# Fitting a nanobody to a Bacillota aspartyl protease

This site on an aspartyl protease from Bacillota mixes acidic side chains, exposed backbone and hydrophobic patches. A binder has to cover the greasy surfaces without stranding polar groups away from water or a partner.

Target sequence: MKLELVNRLLEVEMTISYKGKTKIIDKLVIDTGAAHTLISSDIVEEIGIYFENGDPLVSAYGIGGEEYSFRKPVDFIKLGTHEIPEMKLDFGNLDDWGINGLIGLDILMNGKFIIDLEKLELVQNH

Starting nanobody (VHH): QVQLVESGGGLVQAGGTLKLSCAASGSISSFYGDAWYRQAPGKQRELVASILSGIGTRYADSVKGRFTISKDNAENTLYLRMNSLKPEDTAVYYCKALEQRDDPWVYYWGQGTQVTVSS

Backbone model:
């Protein structure tokens, strides 16, 4: 699948399904430095993904307010032709950086993806 | 424990320049995303500038062309260079950082540094 080079970052789209509702999420940055994928919580509210009691939660409280991230399993994700069922993803606010998520090694290694910087492609290695 | 500490604030005349720094205490890896916020008295906190992976920058419209965010990855220090300061820039300035951990991703906030621009 094609990678888009936007503001010096490599971006892709990915499908997320939650409780039978699906959404294609764009502006996802490929980040080999991240062990866990982080998705914008605002962009997925429309398919019913939000913090619920019992979800793992980390909050930071500062003078400017409270900031959260939480972890929740989704029905599946689909990146290119690769589908991962019952995937645990992290969710938090990414508005500051103008992206909808960071795709980490949890997805990239599971799908055995190759990042081809010459062709700007994300390719599965079978 | 990570703590963010801002410095470089102070009183400056309109048209002047300040450079804010935000350093993390303790032994840490690099942060993946960083930002500067500000809050004037009686106003809501607003994003001033952000930087992702040390290269992807964004600015509020009110500061474009005057402010520059940068990150020194070797020193793990976030900067905000503020030129052509206006009285409207008077606020407490906060740094914010995003780090990946074994738990869900973690946000950090500094305690703030006062910037006062006199006319």
């Amino acid at each position: 699948m094609k990678l888009e080079l936007v503001n010096r970052l490599l971006e892709v789209e990915m499908t997320i399904s939650y409780k039978g509702k699906t959404k294609i999420i764009d502006k996802l940055v490929i980040d080999t430095g991240a062990a866990h994928t982080l998705i914008s919580s605002d962009i997925v509210e429309e398919i019913g993904i939000y913090f619920e009691n019992g979800d793992p939660l980390v909050s930071a409280y500062g003078i400017g307010g409270e900031e959260y991230s939480f972890r929740k399993p989704v029905d599946f994700i689909k990146l290119g032709t690769h589908e991962i069922p019952e995937m645990k993803l992290d969710f938090g606010n990414l508005d500051d950086w103008g992206i909808n998520g960071l795709i980490g090694l949890d997805i990239l290694m599971n799908g055995k993806f190759i990042i081809d910087l010459e062709k700007l492609e994300l390719v599965q290695n079978h | 424990q990570v703590q963010l500490v801002e410095s470089g604030g102070g009183l400056v005349q309109a048209g002047g320049t300040l450079k804010l720094s935000c350093a993390a205490s303790g032994s840490i890896s690099s942060f993946y995303g960083d930002a500067w916020y500000r809050q004037a008295p009686g106003k809501q906190r607003e994003l001033v500038a952000s930087i992702l992976s040390g290269i992807g920058t964004r600015y509020a419209d009110s500061v474009k062309g005057r402010f520059t965010i940068s990150k020194d990855n070797a020193e793990n220090t976030l900067y905000l260079r503020m030129n052509s300061l206006k009285p409207e820039d008077t606020a407490v300035y906060y740094c914010k950082a995003l780090e990946q951990r074994d738990d869900p991703w973690v946000y950090y906030w500094g305690q703030g540094t006062q910037v006062t621009v006199s006319s």

All structures and binding outcomes here are computed, not measured. Numbering is sequential along each chain, with no antibody scheme. Each candidate is made from, and compared with, the incumbent, the best design so far. Mutations are always in the binder.

## Leucine in place of Asp34

Asp34 in CDR1 makes a backbone hydrogen bond to target Trp97. Is it true, as a colleague thinks, that the leucine variant binds more poorly than the incumbent?

Yes, the prediction agrees. Leu34 has no stable target contact, and binder Ser50 loses its bond to the backbone of target Asp96. Leucine may disturb the local backbone arrangement.

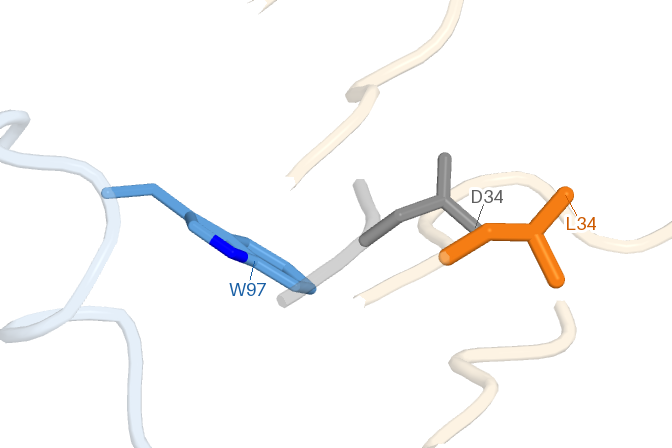
Leucine (orange) in place of Asp34 (gray), with target Trp97 (blue). Here and below, any dashes link polar atoms that lie close in one sampled model; the text counts only contacts that most of the models share.

## Phenylalanine in place of Tyr107

Tyr107 in CDR3 lies against target Glu67, Tyr68, Asn93 and Trp97, and hydrogen-bonds to the Asn93 backbone. How does phenylalanine look for binding?

Poor; predicted binding deteriorates. Phe107 keeps only Glu67 and Trp97 as partners, suggesting that the hydroxyl anchors the ring.

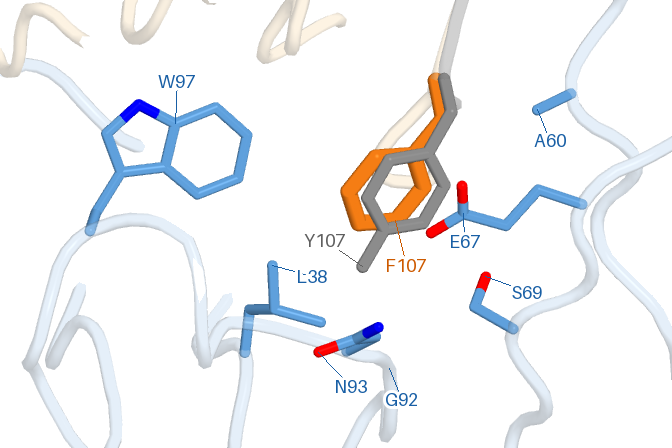
Phenylalanine in place of Tyr107, with target Glu67, Asn93 and Trp97.

## Proline in place of Ile51

Ile51 in CDR2 forms a backbone hydrogen bond to target Trp97. What is the expected outcome with proline?

Probably greatly diminished binding, and the candidate cannot be placed reliably on the target. Proline lacks an amide hydrogen and restricts the backbone, so it may distort this segment.

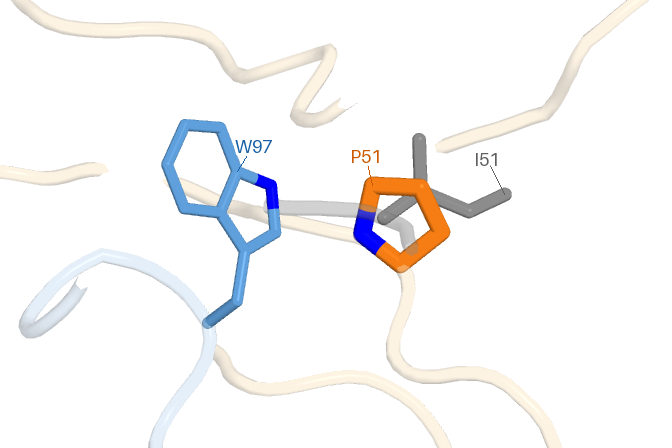
Proline in place of Ile51, laid onto the earlier design's pose, with target Trp97.

## Leucine in place of Ser53, alanine in place of Gly56, phenylalanine in place of Trp105

In CDR2, Ser53 has no lasting contact and Gly56 grazes target Asn7. Trp105 in CDR3 touches target Ala34, Leu38, Asp90 and Leu102, with hydrogen bonds to His36 and Ser69. Do these mutations improve complementarity?

Yes, predicted binding improves greatly, and this candidate becomes the incumbent. Leu53 meets target Leu9 and Asp31, while Ala56 meets target Asn7 and Leu9. Phe105 rests on target His36, Leu38 and Asp90 and keeps the backbone bond to Ser69. Better burial of Leu9 may help, but no single mutation can take the credit.

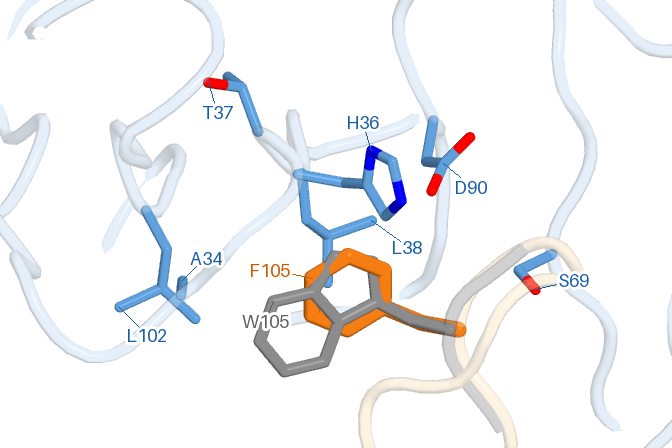
Phenylalanine in place of Trp105, with target His36, Leu38, Ser69 and Asp90.

## Aspartate in place of Arg58

Arg58 in CDR2 hydrogen-bonds to the backbone of target Asp95 and Asp96 and leans on Trp97 and Gly98. How does aspartate change affinity?

It probably lowers it, according to the model. Asp58 holds none of these contacts, plausibly because a short carboxylate cannot donate to backbone carbonyls and is repelled by this acidic stretch.

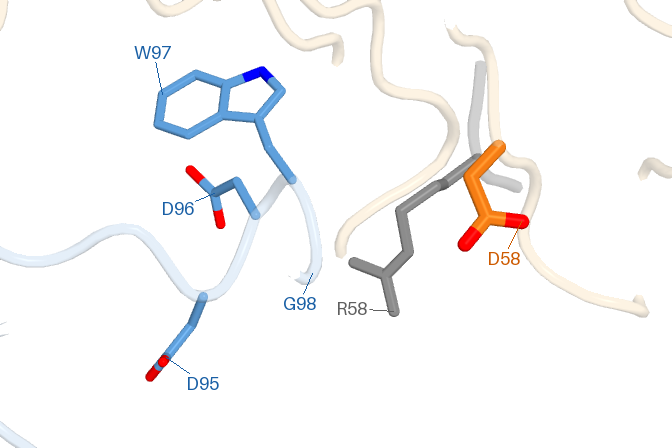
Aspartate in place of Arg58, with target Asp95, Asp96, Trp97 and Gly98.

## Histidine in place of Asp103

Asp103 in CDR3 sits against target Val58. What does histidine do to complex formation?

It is predicted to leave it about the same, so the incumbent stays. His103 only brushes target His36 and Asp90. Binder Asp102 shifts its backbone bond from target Arg71 to His36, and the loop's gains and losses may cancel.

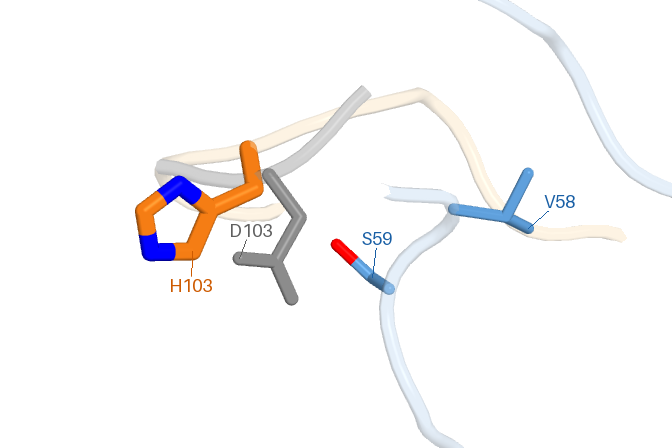
Histidine in place of Asp103, with target Val58 and Ser59.

## Glycine in place of Asp103

The incumbent still has Asp103 against target Val58. Is a colleague justified in expecting the glycine variant to bind more poorly?

No, it is predicted to bind more strongly and becomes the incumbent. Gly103 makes a backbone hydrogen bond to target Arg71, though this does not persist in later models. A smaller residue may let the loop settle more easily.

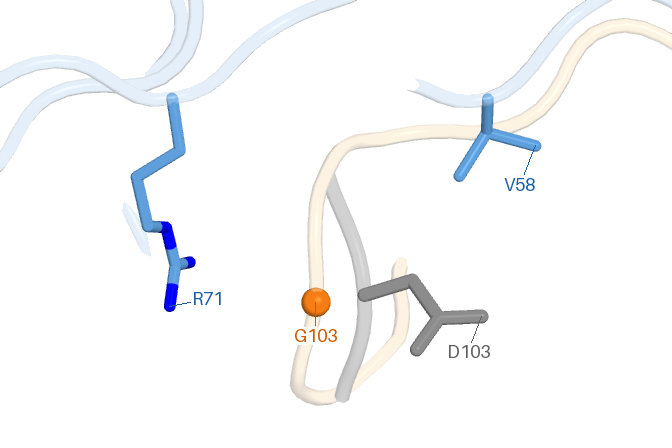
Glycine in place of Asp103, with target Val58 and Arg71.

## Valine in place of Ile51

Ile51 meets target Trp97 through a backbone hydrogen bond. How does valine, one carbon smaller, look for binding?

Very poor; predicted binding falls sharply. The bond survives, and although binder Pro104 leaves target Ser69 and Phe70, the contacts do not explain so large a loss. Isoleucine may support the shape of CDR2 from within.

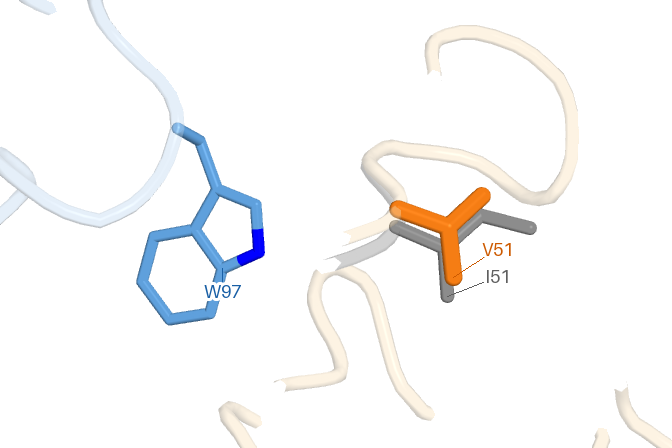
Valine in place of Ile51, with target Trp97.

## Phenylalanine in place of Leu98

Leu98 in CDR3 rests against target Trp97. What outcome is expected with phenylalanine?

Much weaker binding is predicted, even though Phe98 reaches target Leu38, Leu94 and Leu102 as well as Trp97. The rigid ring may crowd this hydrophobic patch, since touching more residues need not mean fitting them better.

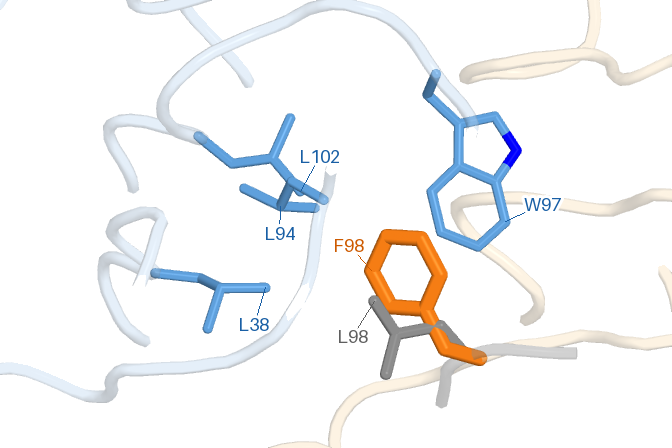
Phenylalanine in place of Leu98, with target Leu38, Leu94, Trp97 and Leu102.

## Lysine in place of Tyr32

Tyr32 in CDR1 contacts target Leu102. Does lysine improve complementarity?

Yes, modelled binding improves, and the mutation is carried forward. Lys32 forms a salt bridge with target Asp31, hydrogen-bonds to the backbone of target Gly33, and lies along Ala34 and Leu102. Its charged tip probably satisfies the acid while its carbon chain preserves hydrophobic contact.

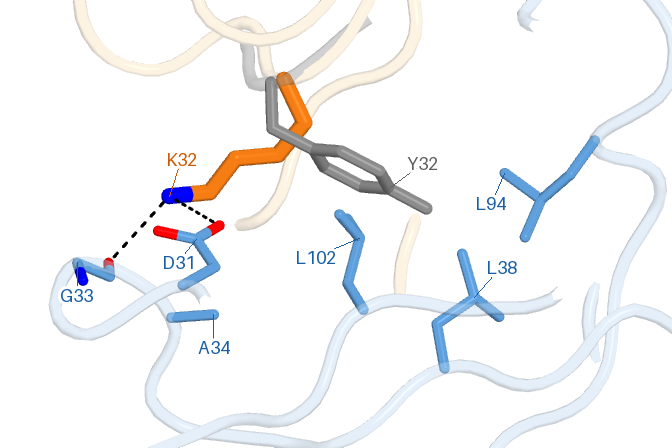
Lysine in place of Tyr32, with target Asp31, Gly33, Ala34 and Leu102.

## Valine in place of Leu53, phenylalanine in place of both Arg58 and Tyr107

Leu53 touches target Leu9 and Asp31. Arg58 bonds to the target backbone at Asp95 and Asp96, and Tyr107 does so at Asn93. How do these mutations change affinity?

They are predicted to lower it greatly. Val53 retains only Leu9, Phe58 finds no steady partner, and Phe107 lacks the Asn93 bond. Lost hydrogen bonds are a likely cause, consistent with earlier candidates at 58 and 107, but each mutation's share is unknown.

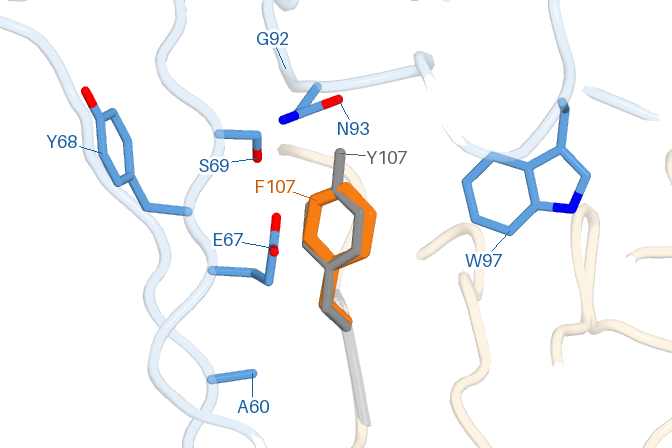
Phenylalanine in place of Tyr107, with target Glu67, Tyr68, Asn93 and Trp97.

## Histidine in place of Thr57

Thr57 in CDR2 has a backbone hydrogen bond to target Asn7. What would you predict for complex formation with histidine?

It is predicted to be disfavored. His57 merely skims Asn7, and binder Arg45 loses its hold on target Ile63. The larger side chain may nudge the backbone out of bonding position.

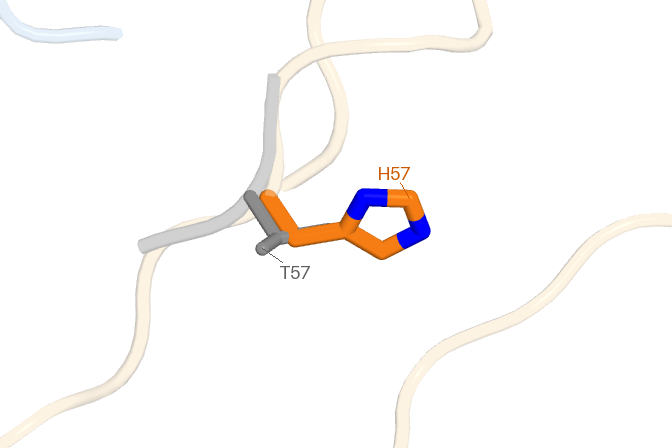
Histidine in place of Thr57, with no target residue near enough to draw.

## Phenylalanine in place of Gly33

Binder Gly33 in CDR1 hardly reaches target Trp97. A colleague thinks phenylalanine weakens binding here; do you agree?

The prediction supports the colleague. Phe33 gains contact with target Asp96 and Trp97, but binder Asp34 loses its backbone bond to Trp97. The added bulk seems to displace an existing interaction.

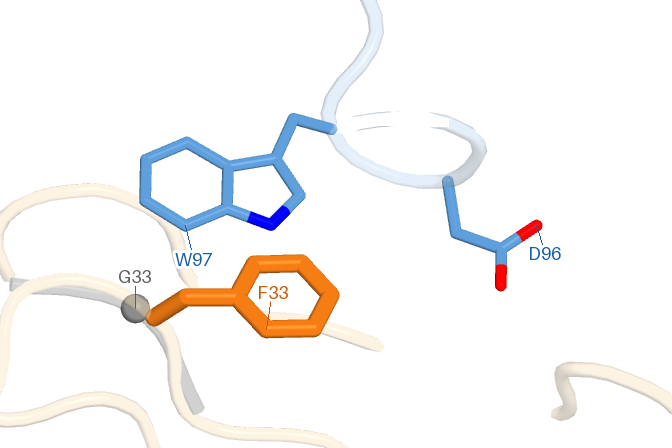
Phenylalanine in place of binder Gly33, with target Asp96 and Trp97.

## Tryptophan in place of Gly33

Binder Gly33 remains at the edge of target Trp97. How does tryptophan look for binding?

Poor; computed binding weakens. Trp33 presses on target Asp96 and Trp97, while binder Asp34, Ser50 and Ile51 lose their hydrogen bonds to that pair. Both aromatic candidates suggest that there is little room here.

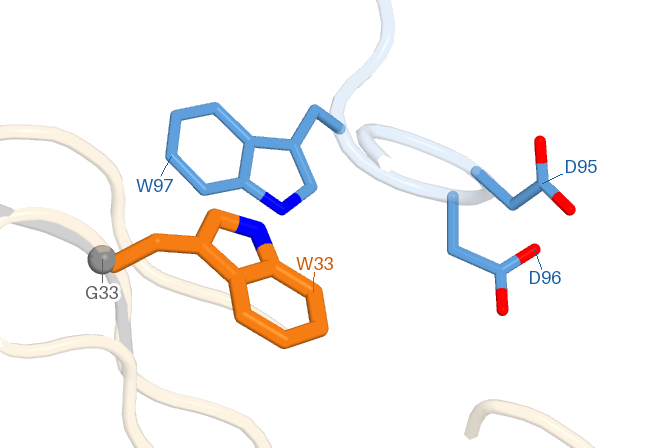
Tryptophan in place of binder Gly33, with target Asp95, Asp96 and Trp97.

## Serine in place of Gly103

In the incumbent, Gly103 just brushes target His36. What is the expected outcome with serine?

Probably unchanged binding, by the model, so glycine stays. Ser103 makes only glancing contact with target Val58, Arg71 and Asp90. Serine matches glycine much as histidine matches aspartate, suggesting that small size matters more than any particular contact.

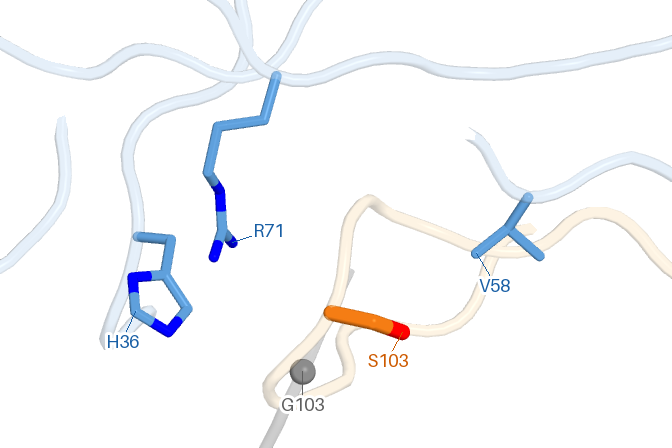
Serine in place of Gly103, with target His36, Val58 and Arg71.

## Tyrosine in place of Ala35, histidine in place of Gln100, lysine in place of Phe105

Binder Ala35 in CDR1 grazes target Asp96. In CDR3, Gln100 bonds to the backbone of target Ala35 and His36, and Phe105 covers target His36, Leu38 and Asp90. Do these mutations improve complementarity?

No, predicted binding worsens greatly, and the pose shifts. Tyr35 contacts Asp96, His100 loses the backbone bonds, and Lys105 moves to a salt bridge with target Glu67 and a hydrogen bond to Asn93. Abandoning the His36 patch may be costly, but the mutations' effects cannot be separated.

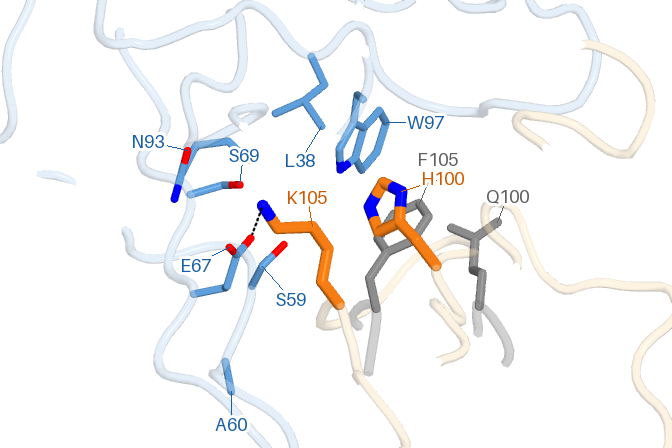
Lysine in place of Phe105 and histidine in place of Gln100, with the old binder laid onto the new pose beside target Leu38, Glu67 and Asn93.

## Glutamate in place of Leu52

Leu52 in CDR2 nestles among target Leu9, Trp97 and Ile99. How does glutamate change affinity?

Predicted affinity drops steeply. Glu52 keeps Trp97 and bonds to the backbone of target Gly98, but loses Leu9 and Ile99. That bond probably cannot repay the cost of placing a charge among hydrophobic side chains.

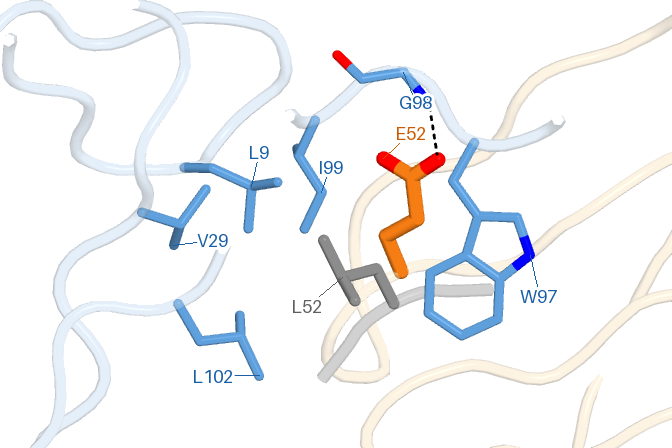
Glutamate in place of Leu52, with target Leu9, Trp97, Gly98 and Ile99.

## The design with Lys32, Leu53, Ala56, Gly103 and Phe105

The best design overall carries these five mutations. It is predicted to bind far better than the starting nanobody, with a confidently modelled interface.

Final sequence: QVQLVESGGGLVQAGGTLKLSCAASGSISSFKGDAWYRQAPGKQRELVASILLGIATRYADSVKGRFTISKDNAENTLYLRMNSLKPEDTAVYYCKALEQRDGPFVYYWGQGTQVTVSS

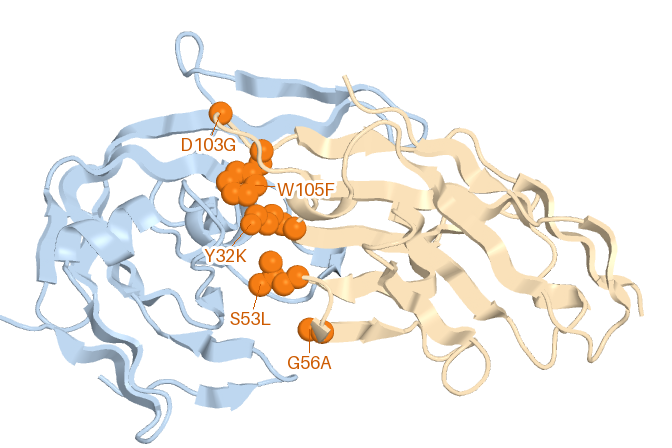
The whole final complex, with the target pale blue, the binder pale orange and the mutated side chains as orange spheres.

Around target Asp95 to Ile99, the predictions favor a binder that combines hydrogen bonds with aliphatic packing: Arg58 reaching the backbone, Asp34 and Ile51 bonding to Trp97, and leucines at 52 and 98. Elsewhere they favor lysine at 32 facing target Asp31, tyrosine's hydroxyl at 107, threonine at 57 and a small residue at 103. Leu53, Ala56 and Phe105 are favored as a set, covering target Leu9 and Leu38. Binder Tyr37, Lys96 and Trp109 also engage the target's acids, though their importance is untested.

The predictions argue against acids at binder positions 52 and 58, aromatic bulk at 33 and 98, and even the conservative valine at 51. On this target, they disfavor extra packing that comes at the expense of established hydrogen bonds.